This site asks a binder to cover exposed hydrophobic side chains without stranding the charges beside them. It lies on a C_GCAxxG_C_C family protein from a Candidatus Lokiarchaeota archaeon, where a short helical stretch and its neighbouring loop present proline, valine and tyrosine among acidic and polar residues.

Target sequence: MSRIEEAVSYFKGNCNCAQSVLSSYSTQYGLDRDKALKISTGFGGGMARFGRTCGAVTGAYIVIGLKYGMGINNNVEAKEKTYQVIREFSERFQKSYGSVLCKELLGCDINTPEGKVYFDQNELFEKKCLQYVKNSAEILELLL

The starting minibinder, 94 residues long: VHHHHHHHHHHHHHHHHHHRLHRLKRIIRRIIRNLYILYKIIKKLLKKLAKSNGGGGHKDSSRQLRKRLARAMALYKQVAKRLRRKMREYRHAQ

Computed backbone of the complex, before any changes:
Amino acid sequence: MSRIEEAVSYFKGNCNCAQSVLSSYSTQYGLDRDKALKISTGFGGGMARFGRTCGAVTGAYIVIGLKYGMGINNNVEAKEKTYQVIREFSERFQKSYGSVLCKELLGCDINTPEGKVYFDQNELFEKKCLQYVKNSAEILELLL
Amino acid sequence: VHHHHHHHHHHHHHHHHHHRLHRLKRIIRRIIRNLYILYKIIKKLLKKLAKSNGGGGHKDSSRQLRKRLARAMALYKQVAKRLRRKMREYRHAQ
């Protein structure tokens, strides 16, 4: 099973979009699955349902940081590389969908009761959120 | 499993039919719940609009409430239409 298929499978299960993307990649970079799930929990629904940056995108940012990030050694080259890869990721995602913001991507506020009804009525989990998780993993396969 | 094996084509069709009806029932219950949610939101928004009219009002506040109300009412119509479709599907599947 590819990591792309893993991320989609996790999202169809009990994981939010950030958990799905991060936990599919995290163990190969030394972050165990339980910690990956805990760290990414709050990024669901565009950061705790605020409709900000999509969790499929923030989960990918953490993966990029795990691979390229600056640790305690103060490696400025690693920091700049991480920013470069994140910009490339964000540009590709935004080119595909016109935004990285969950509220804009969905066209509703999932933190309201009527927004949740809109989400269910228009099948946005299947028609949009699954695609964002899949595309996030596809972009990661190009950039890692 | 095996020796009931059978030769009963109807068993396979009957099992498939039961799954479809059960799924339709679940969908219908969820749609009815969503209509109730929207009914409550519409009722709450109408109550807020009645209060904001009493003082000669804050136009911006009323405009936001009217926009939210219009969207909720449009969504209610969409969800109600879906319920009617699913009820027809359920009746035809019985």

The structures and the effects of each substitution are all inferred by computation, not measured. Target residues at the site are numbered above 100, so every lower number here belongs to the binder.

At the start, binder helix 1 lays I37, L38 and I41 across target P113, E114 and V117, while R30 and N34 engage D120. Helix 2 pairs R68 with target E114, rests L75 on V117, Y118 and Q121, and brings V79 and R82 against Q121. Each step modifies the parent, the best design so far. Its substitutions are carried forward only if predicted binding improves.

## Step 1: L75Y and V79P

Bearing L75Y and V79P, the binder is predicted to bind much less strongly. Where leucine touched target V117, Y118 and Q121, the tyrosine meets E114 and Y118, and helix 1 loses some packing too. P79 still reaches Q121, but proline lacks the backbone NH that a helix uses for hydrogen bonding. Either the bulkier ring or a strained helix could be responsible.

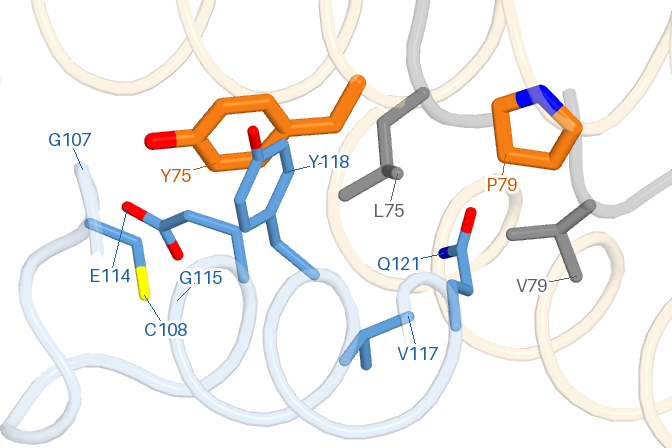
L75Y and V79P near target E114, V117, Y118 and Q121, with old side chains in gray, new ones in orange and target residues in blue. Dashes in these pictures mark polar contacts in a single prediction; a bond that most other predictions lack is treated as absent in the text.

## Step 2: R68I and V79Q

In silico, the affinity of the R68I, V79Q variant falls far below the parent's. Isoleucine cannot replace the salt bridge to target E114, and glutamine puts a longer, polar group where valine leaned on Q121. The variant has no reliable placement on the target, so these explanations rest on the parent's contacts.

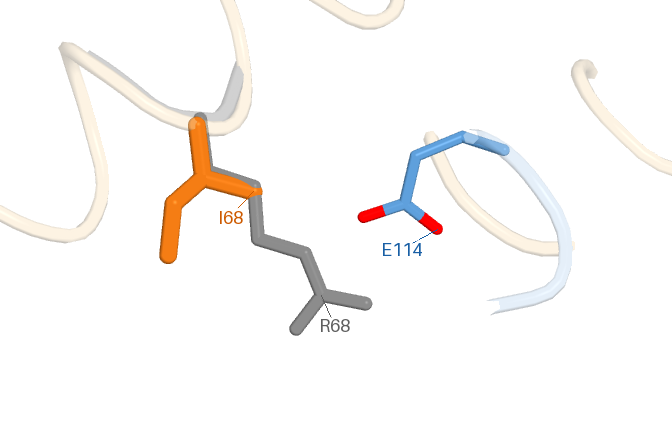
R68I beside target E114, with the variant overlaid on the parent's pose.

## Step 3: N34Y and R82E

Once N34Y and R82E are made, the modelled interaction is severely undermined, and the binding geometry becomes uncertain. The parent's compact N34 both touches target V117 and hydrogen-bonds to D120, a double role that tyrosine may be too large to fill. R82E turns the salt-bridge partner of target E123 into a like charge, which plausibly hurts as well.

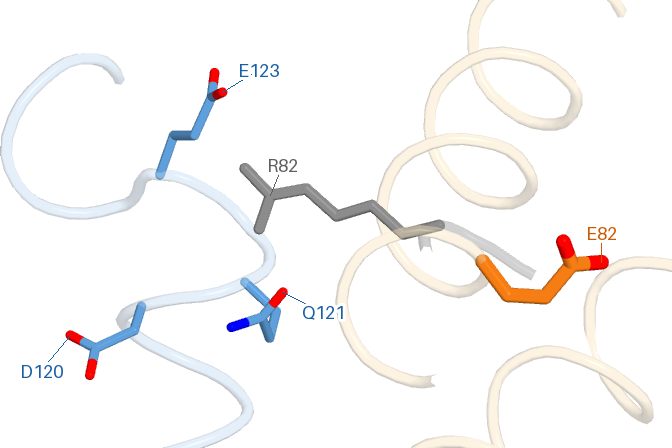
R82E with target D120, Q121 and E123.

## Step 4: R30Y and R68Y

With R30Y and R68Y, the binder is expected to hold the target far more weakly. The two arginines pair with target D120 and E114 respectively, giving each helix a charged anchor. Tyrosine can donate a hydrogen bond but offers no countercharge, which may be why no well-defined complex emerges.

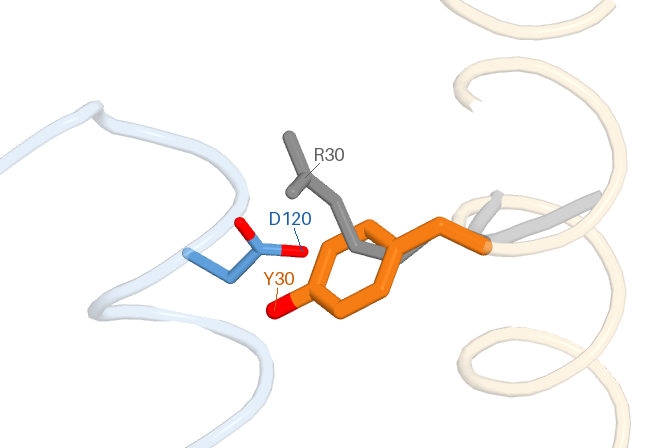
R30Y beside target D120, superimposed on the parent's pose.

## Step 5: R68K and L75M

The computed affinity of the R68K, L75M variant declines relative to the parent. Lysine keeps the positive charge, yet forms no lasting contact in place of the bridge to target E114. Methionine stays on V117 and Y118 but gives up Q121. Arginine's reach and forked head may matter beyond its charge, although the two substitutions cannot be separated here.

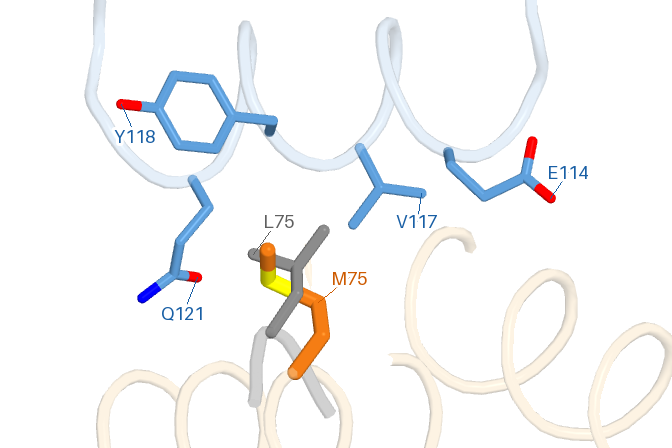
L75M among target E114, V117, Y118 and Q121.

## Step 6: R20Y and R71F

Once R20Y and R71F are made, the predicted interaction is strengthened. Neither arginine had a persistent partner on the target, and Y20 finds none either. F71, however, lies against target C108, E114 and Y118, extending the nonpolar surface one helical turn from L75. Binder R68 also picks up T112 and I41 picks up E114, while I37 eases away from P113 and V117.

The new ring is the likelier source of the gain, though it is not tested alone. Both substitutions pass into the new parent.

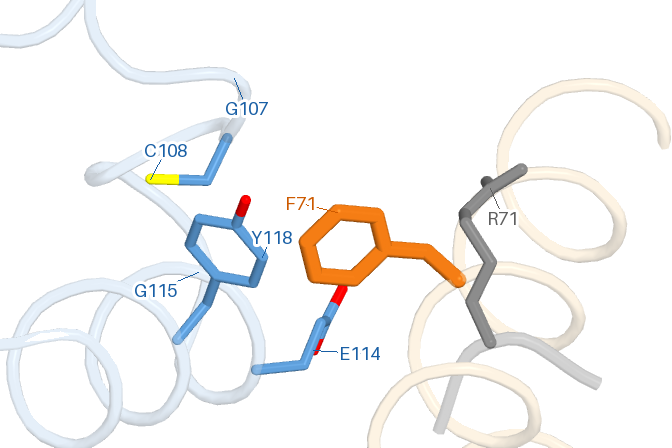
R71F with target G107, C108, E114, G115 and Y118.

## Step 7: L38Q and I41Q

Carrying L38Q and I41Q, the binder is predicted to bind far less strongly than its new parent. Q38 touches target E114 as well as V117, and Q41 stays on P113 while hydrogen-bonding to E114. But the binder shifts, and R68 loses its packing against E114. The added hydrogen bond probably cannot repay the cost of stripping water from two amides where hydrocarbon used to sit.

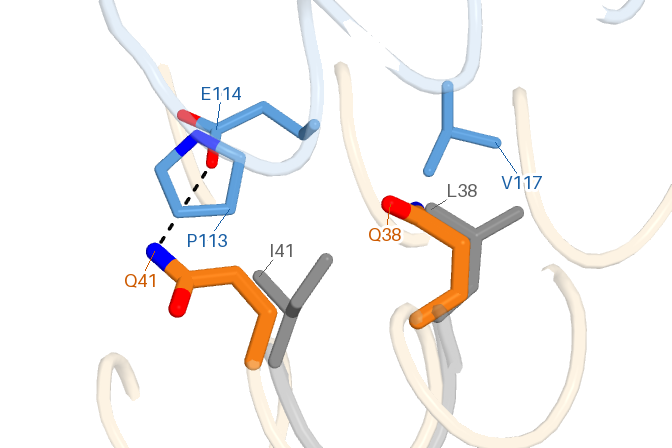
L38Q and I41Q facing target P113, E114 and V117.

## Step 8: R68S and L75D

For the R68S, L75D variant, computed affinity drops steeply, and no dependable pose remains. Serine has neither the length nor the charge that arginine brought to target T112 and E114. Aspartate would put a carboxylate against V117 and Y118, a poor match for a nonpolar patch already flanked by acids.

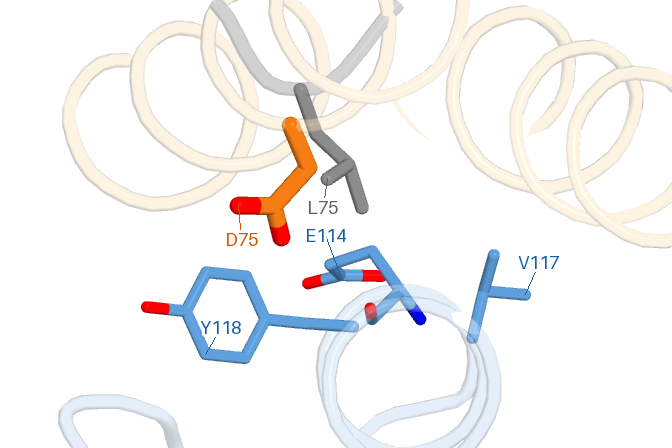
L75D near target E114, V117 and Y118, laid onto the parent's pose.

## Step 9: L38N and A72L

With L38N and A72L in place, the modelled interaction is greatly weakened. In the parent, L38 covers target V117 and the small A72 sits against E114. Asparagine would make a poorer cover, and leucine may crowd the glutamate, but the variant's placement is too uncertain to confirm either idea.

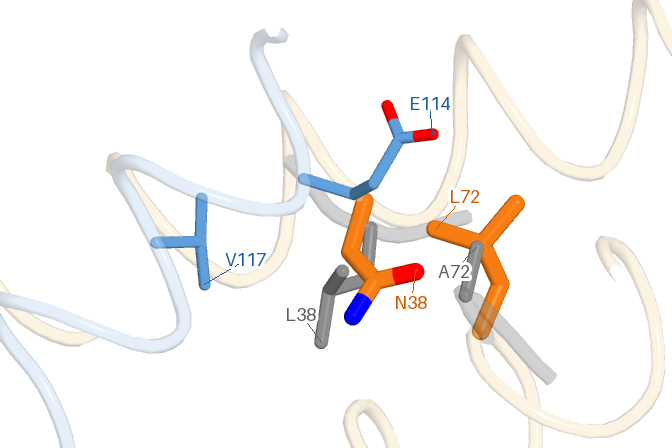
A72L and L38N with target E114 and V117.

## Step 10: A72E and L75K

Bearing A72E and L75K, the binder is expected to bind much more weakly, and it finds no settled orientation. On the parent's geometry, E72 would face the like charge of target E114. Lysine might seem suited to an acidic site, but position 75 lies over V117 and Y118, which offer it no countercharge.

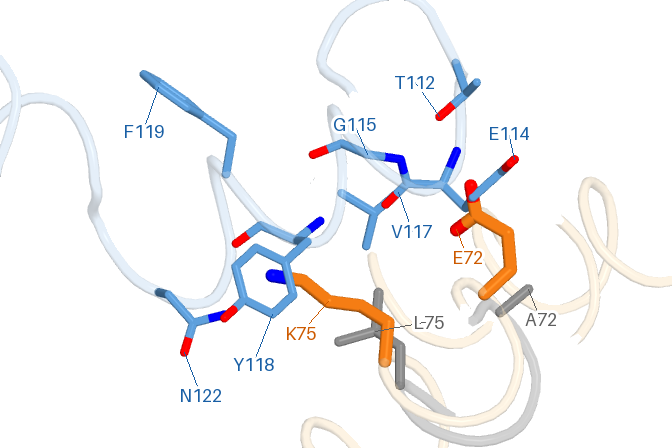
L75K and A72E near target E114, V117 and Y118, overlaid on the parent's pose.

## Step 11: N34G and R68A

In silico, the N34G, R68A variant loses a great deal of affinity. These truncations remove the hydrogen bond to target D120 and the salt bridge to E114, along with packing on V117 and T112. Glycine may also loosen helix 1. What remains cannot be positioned on the target with any confidence.

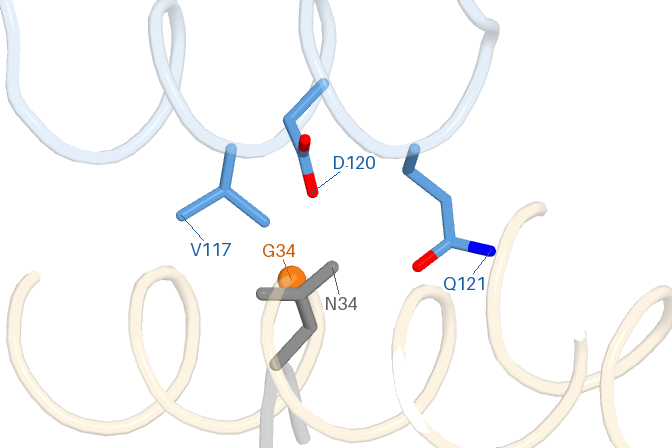
N34G beside target V117, D120 and Q121, shown in the parent's pose.

## Step 12: R68Y and F71S

Once R68Y and F71S are made, the predicted interaction is undermined. Neither new side chain keeps hold of the target, so the bridge to E114 and the ring's contacts with C108, E114 and Y118 are gone. The binder repositions, bringing R30 closer against D120, I37 onto V117 and L75 onto Q121. That may cushion the loss, but the design from step 6 remains the parent.

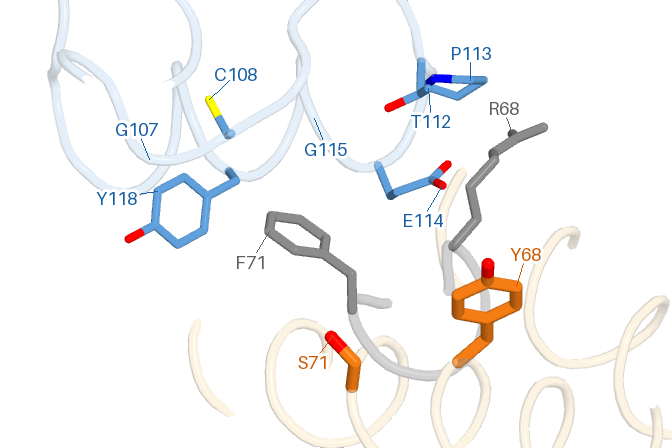
F71S and R68Y with target C108, T112, E114 and Y118.

## Step 13: R68L and L75Q

With R68L and L75Q, the binder is predicted to bind far less well, and its pose is unresolved. The pair inverts the parent's chemistry, offering hydrocarbon to the carboxylate of target E114 and a polar amide to V117 and Y118. Either mismatch could account for the decline.

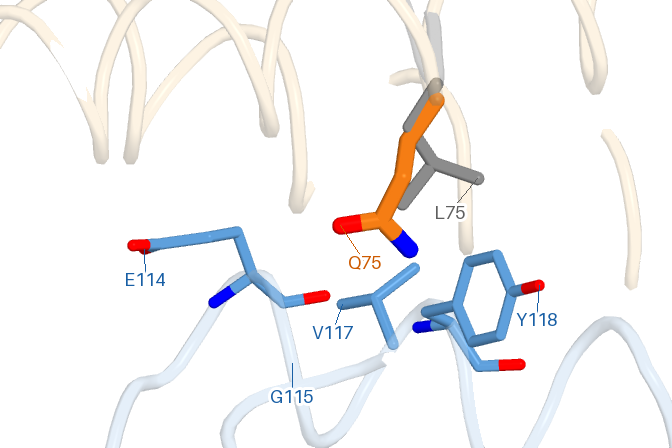
L75Q near target E114, V117 and Y118, superimposed on the parent's pose.

## Step 14: L38F and F71I

The computed affinity of the L38F, F71I variant falls sharply. Both positions stay hydrophobic, which points toward shape. Phenylalanine may be too bulky where L38 meets target V117, and the shorter, branched isoleucine may fail to span C108, E114 and Y118 as the flat ring did. There is no trustworthy pose to distinguish these possibilities.

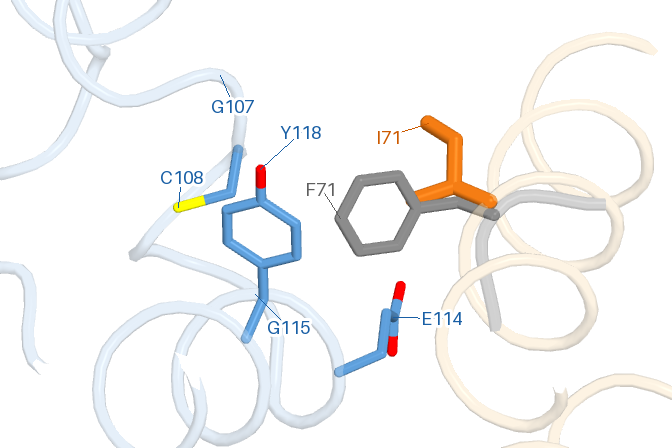
F71I near target C108, E114 and Y118, laid onto the parent's pose.

## Step 15: L45V and A72E

After L45V and A72E, the modelled interaction is much weaker. L45 only grazed target E114, so valine's loss of that contact seems minor. E72, though, puts a negative charge close to E114, and binder R68 no longer packs against T112 or E114. Repulsion is the likelier cause, consistent with step 10, and renewed contacts from I37 do not make up the loss.

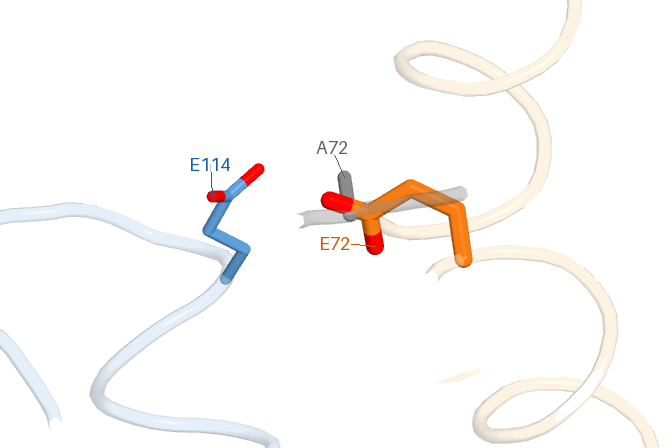
A72E beside target E114.

## Step 16: I37V and I41A

Bearing I37V and I41A, the binder is predicted to bind more strongly. I37 merely brushed target V117, whereas the smaller valine rests on both P113 and V117. A41 keeps P113 and lets go of E114, which binder L38 now touches. R68 loses its packing against E114 but retains the salt bridge.

Trimming these side chains may let helix 1 seat better around the rigid proline, though their separate contributions are unknown. Both are carried forward, and this variant becomes the parent.

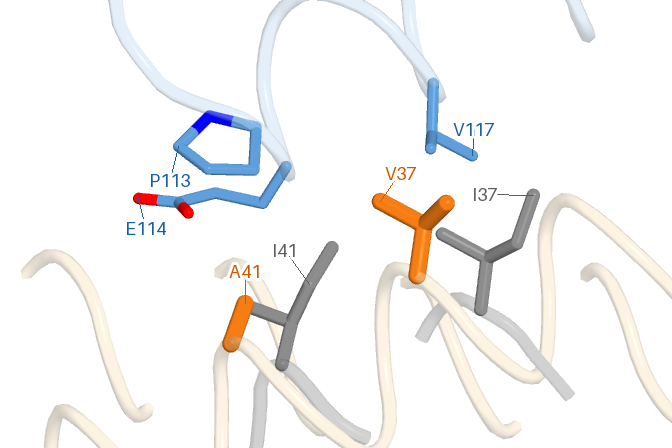
I41A and I37V facing target P113, E114 and V117.

## Step 17: A41F and L45H

In silico, the affinity of the A41F, L45H variant declines from that of the new parent. F41 touches target E114 in place of P113, and H45 loses leucine's faint contact with E114. This fits a preference for a small residue over the proline, although the histidine may share the blame.

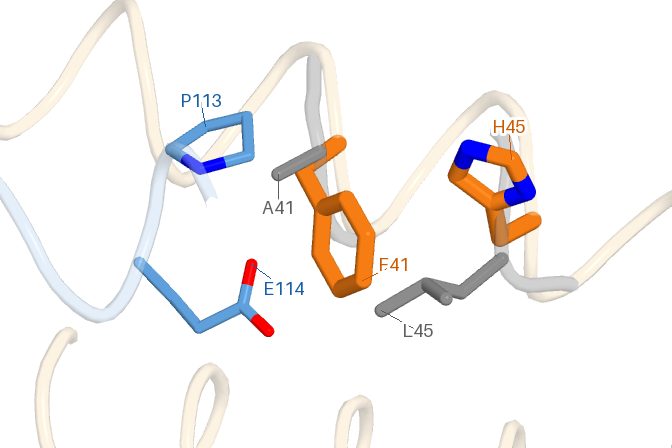
A41F and L45H with target P113 and E114.

## Step 18: L38I and R68I

Once L38I and R68I are made, the predicted interaction is badly undermined. I38 keeps target V117 but loses E114, while I68 only skims E114, without arginine's salt bridge or its contact with T112. Binder A72 also leaves E114 as L75 moves against it. The glutamate is left without its countercharge, probably a substantial part of the cost.

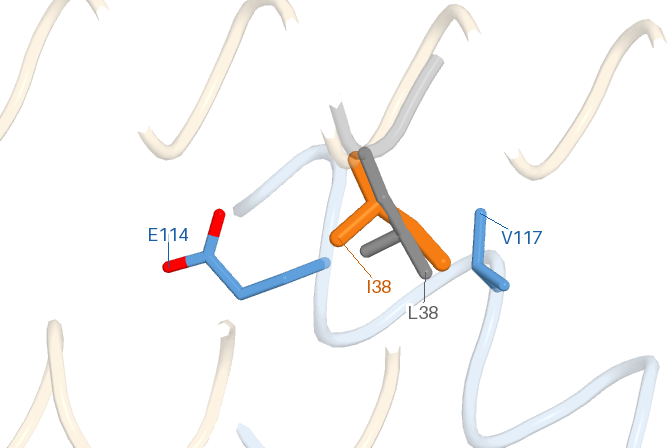
L38I beside target E114 and V117.

## Step 19: L38E and R82K

Carrying L38E and R82K, the binder is expected to bind far less strongly, with no clear docking geometry. Glutamate would bring a negative charge to where leucine lay on target E114 and V117. Lysine may also lose arginine's hydrogen bond to Q121. The first change looks harsher chemically, but neither is tested alone, and both are dropped.

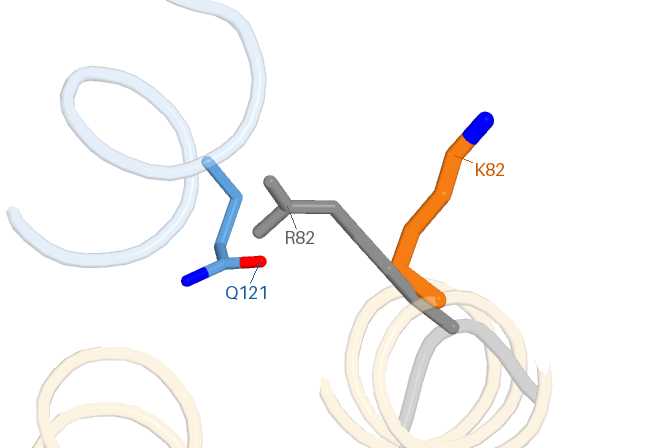
R82K beside target Q121, overlaid on the parent's pose.

## The resulting design

The best design is the one from step 16, carrying R20Y, I37V, I41A and R71F. It is predicted to bind far better than the starting binder, and its interface is modelled with confidence.

Final sequence: VHHHHHHHHHHHHHHHHHHYLHRLKRIIRRIIRNLYVLYKAIKKLLKKLAKSNGGGGHKDSSRQLRKRLAFAMALYKQVAKRLRRKMREYRHAQ

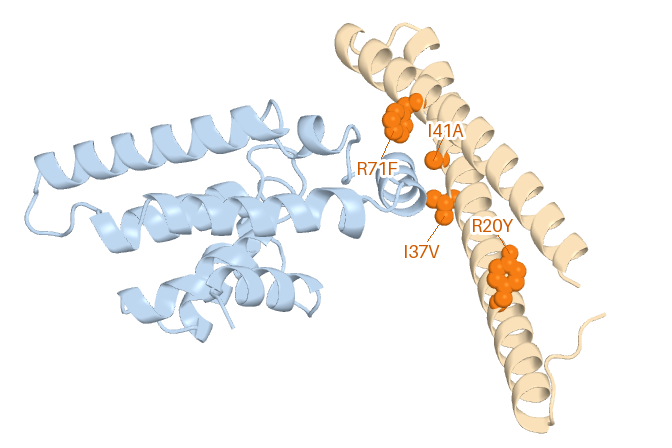
The whole final complex, with the target in pale blue, the binder in pale orange and side chains that differ from the start as orange spheres.

## What this target wants

The predictions favor a closely fitted nonpolar face bordered by partners for the target's acids. Because the substitutions come in pairs, the preference at any one position is an inference.

On binder helix 1, the favored pattern is small hydrophobic residues, V37 and A41, over target P113, with V37 and L38 covering V117. N34 hydrogen-bonds to target D120, and R30 supplies its countercharge. On helix 2, it is an aromatic ring at 71 against target E114 and Y118, leucine at 75 over V117 and Y118, and a small, neutral residue at 72. Arginine at 68 bridges to E114, and every variant that replaces it, even with lysine, is predicted to bind less well. V79 and R82 complete the edge at target Q121.

The predictions disfavor polar or charged side chains at binder positions 38 and 75, acids facing target E114 or E123, added bulk at 34, 38, 41 or 72, and proline or glycine within the contacting helices. They favor matching each side chain in size, shape and charge to the patch directly beneath it, even when that means making it smaller.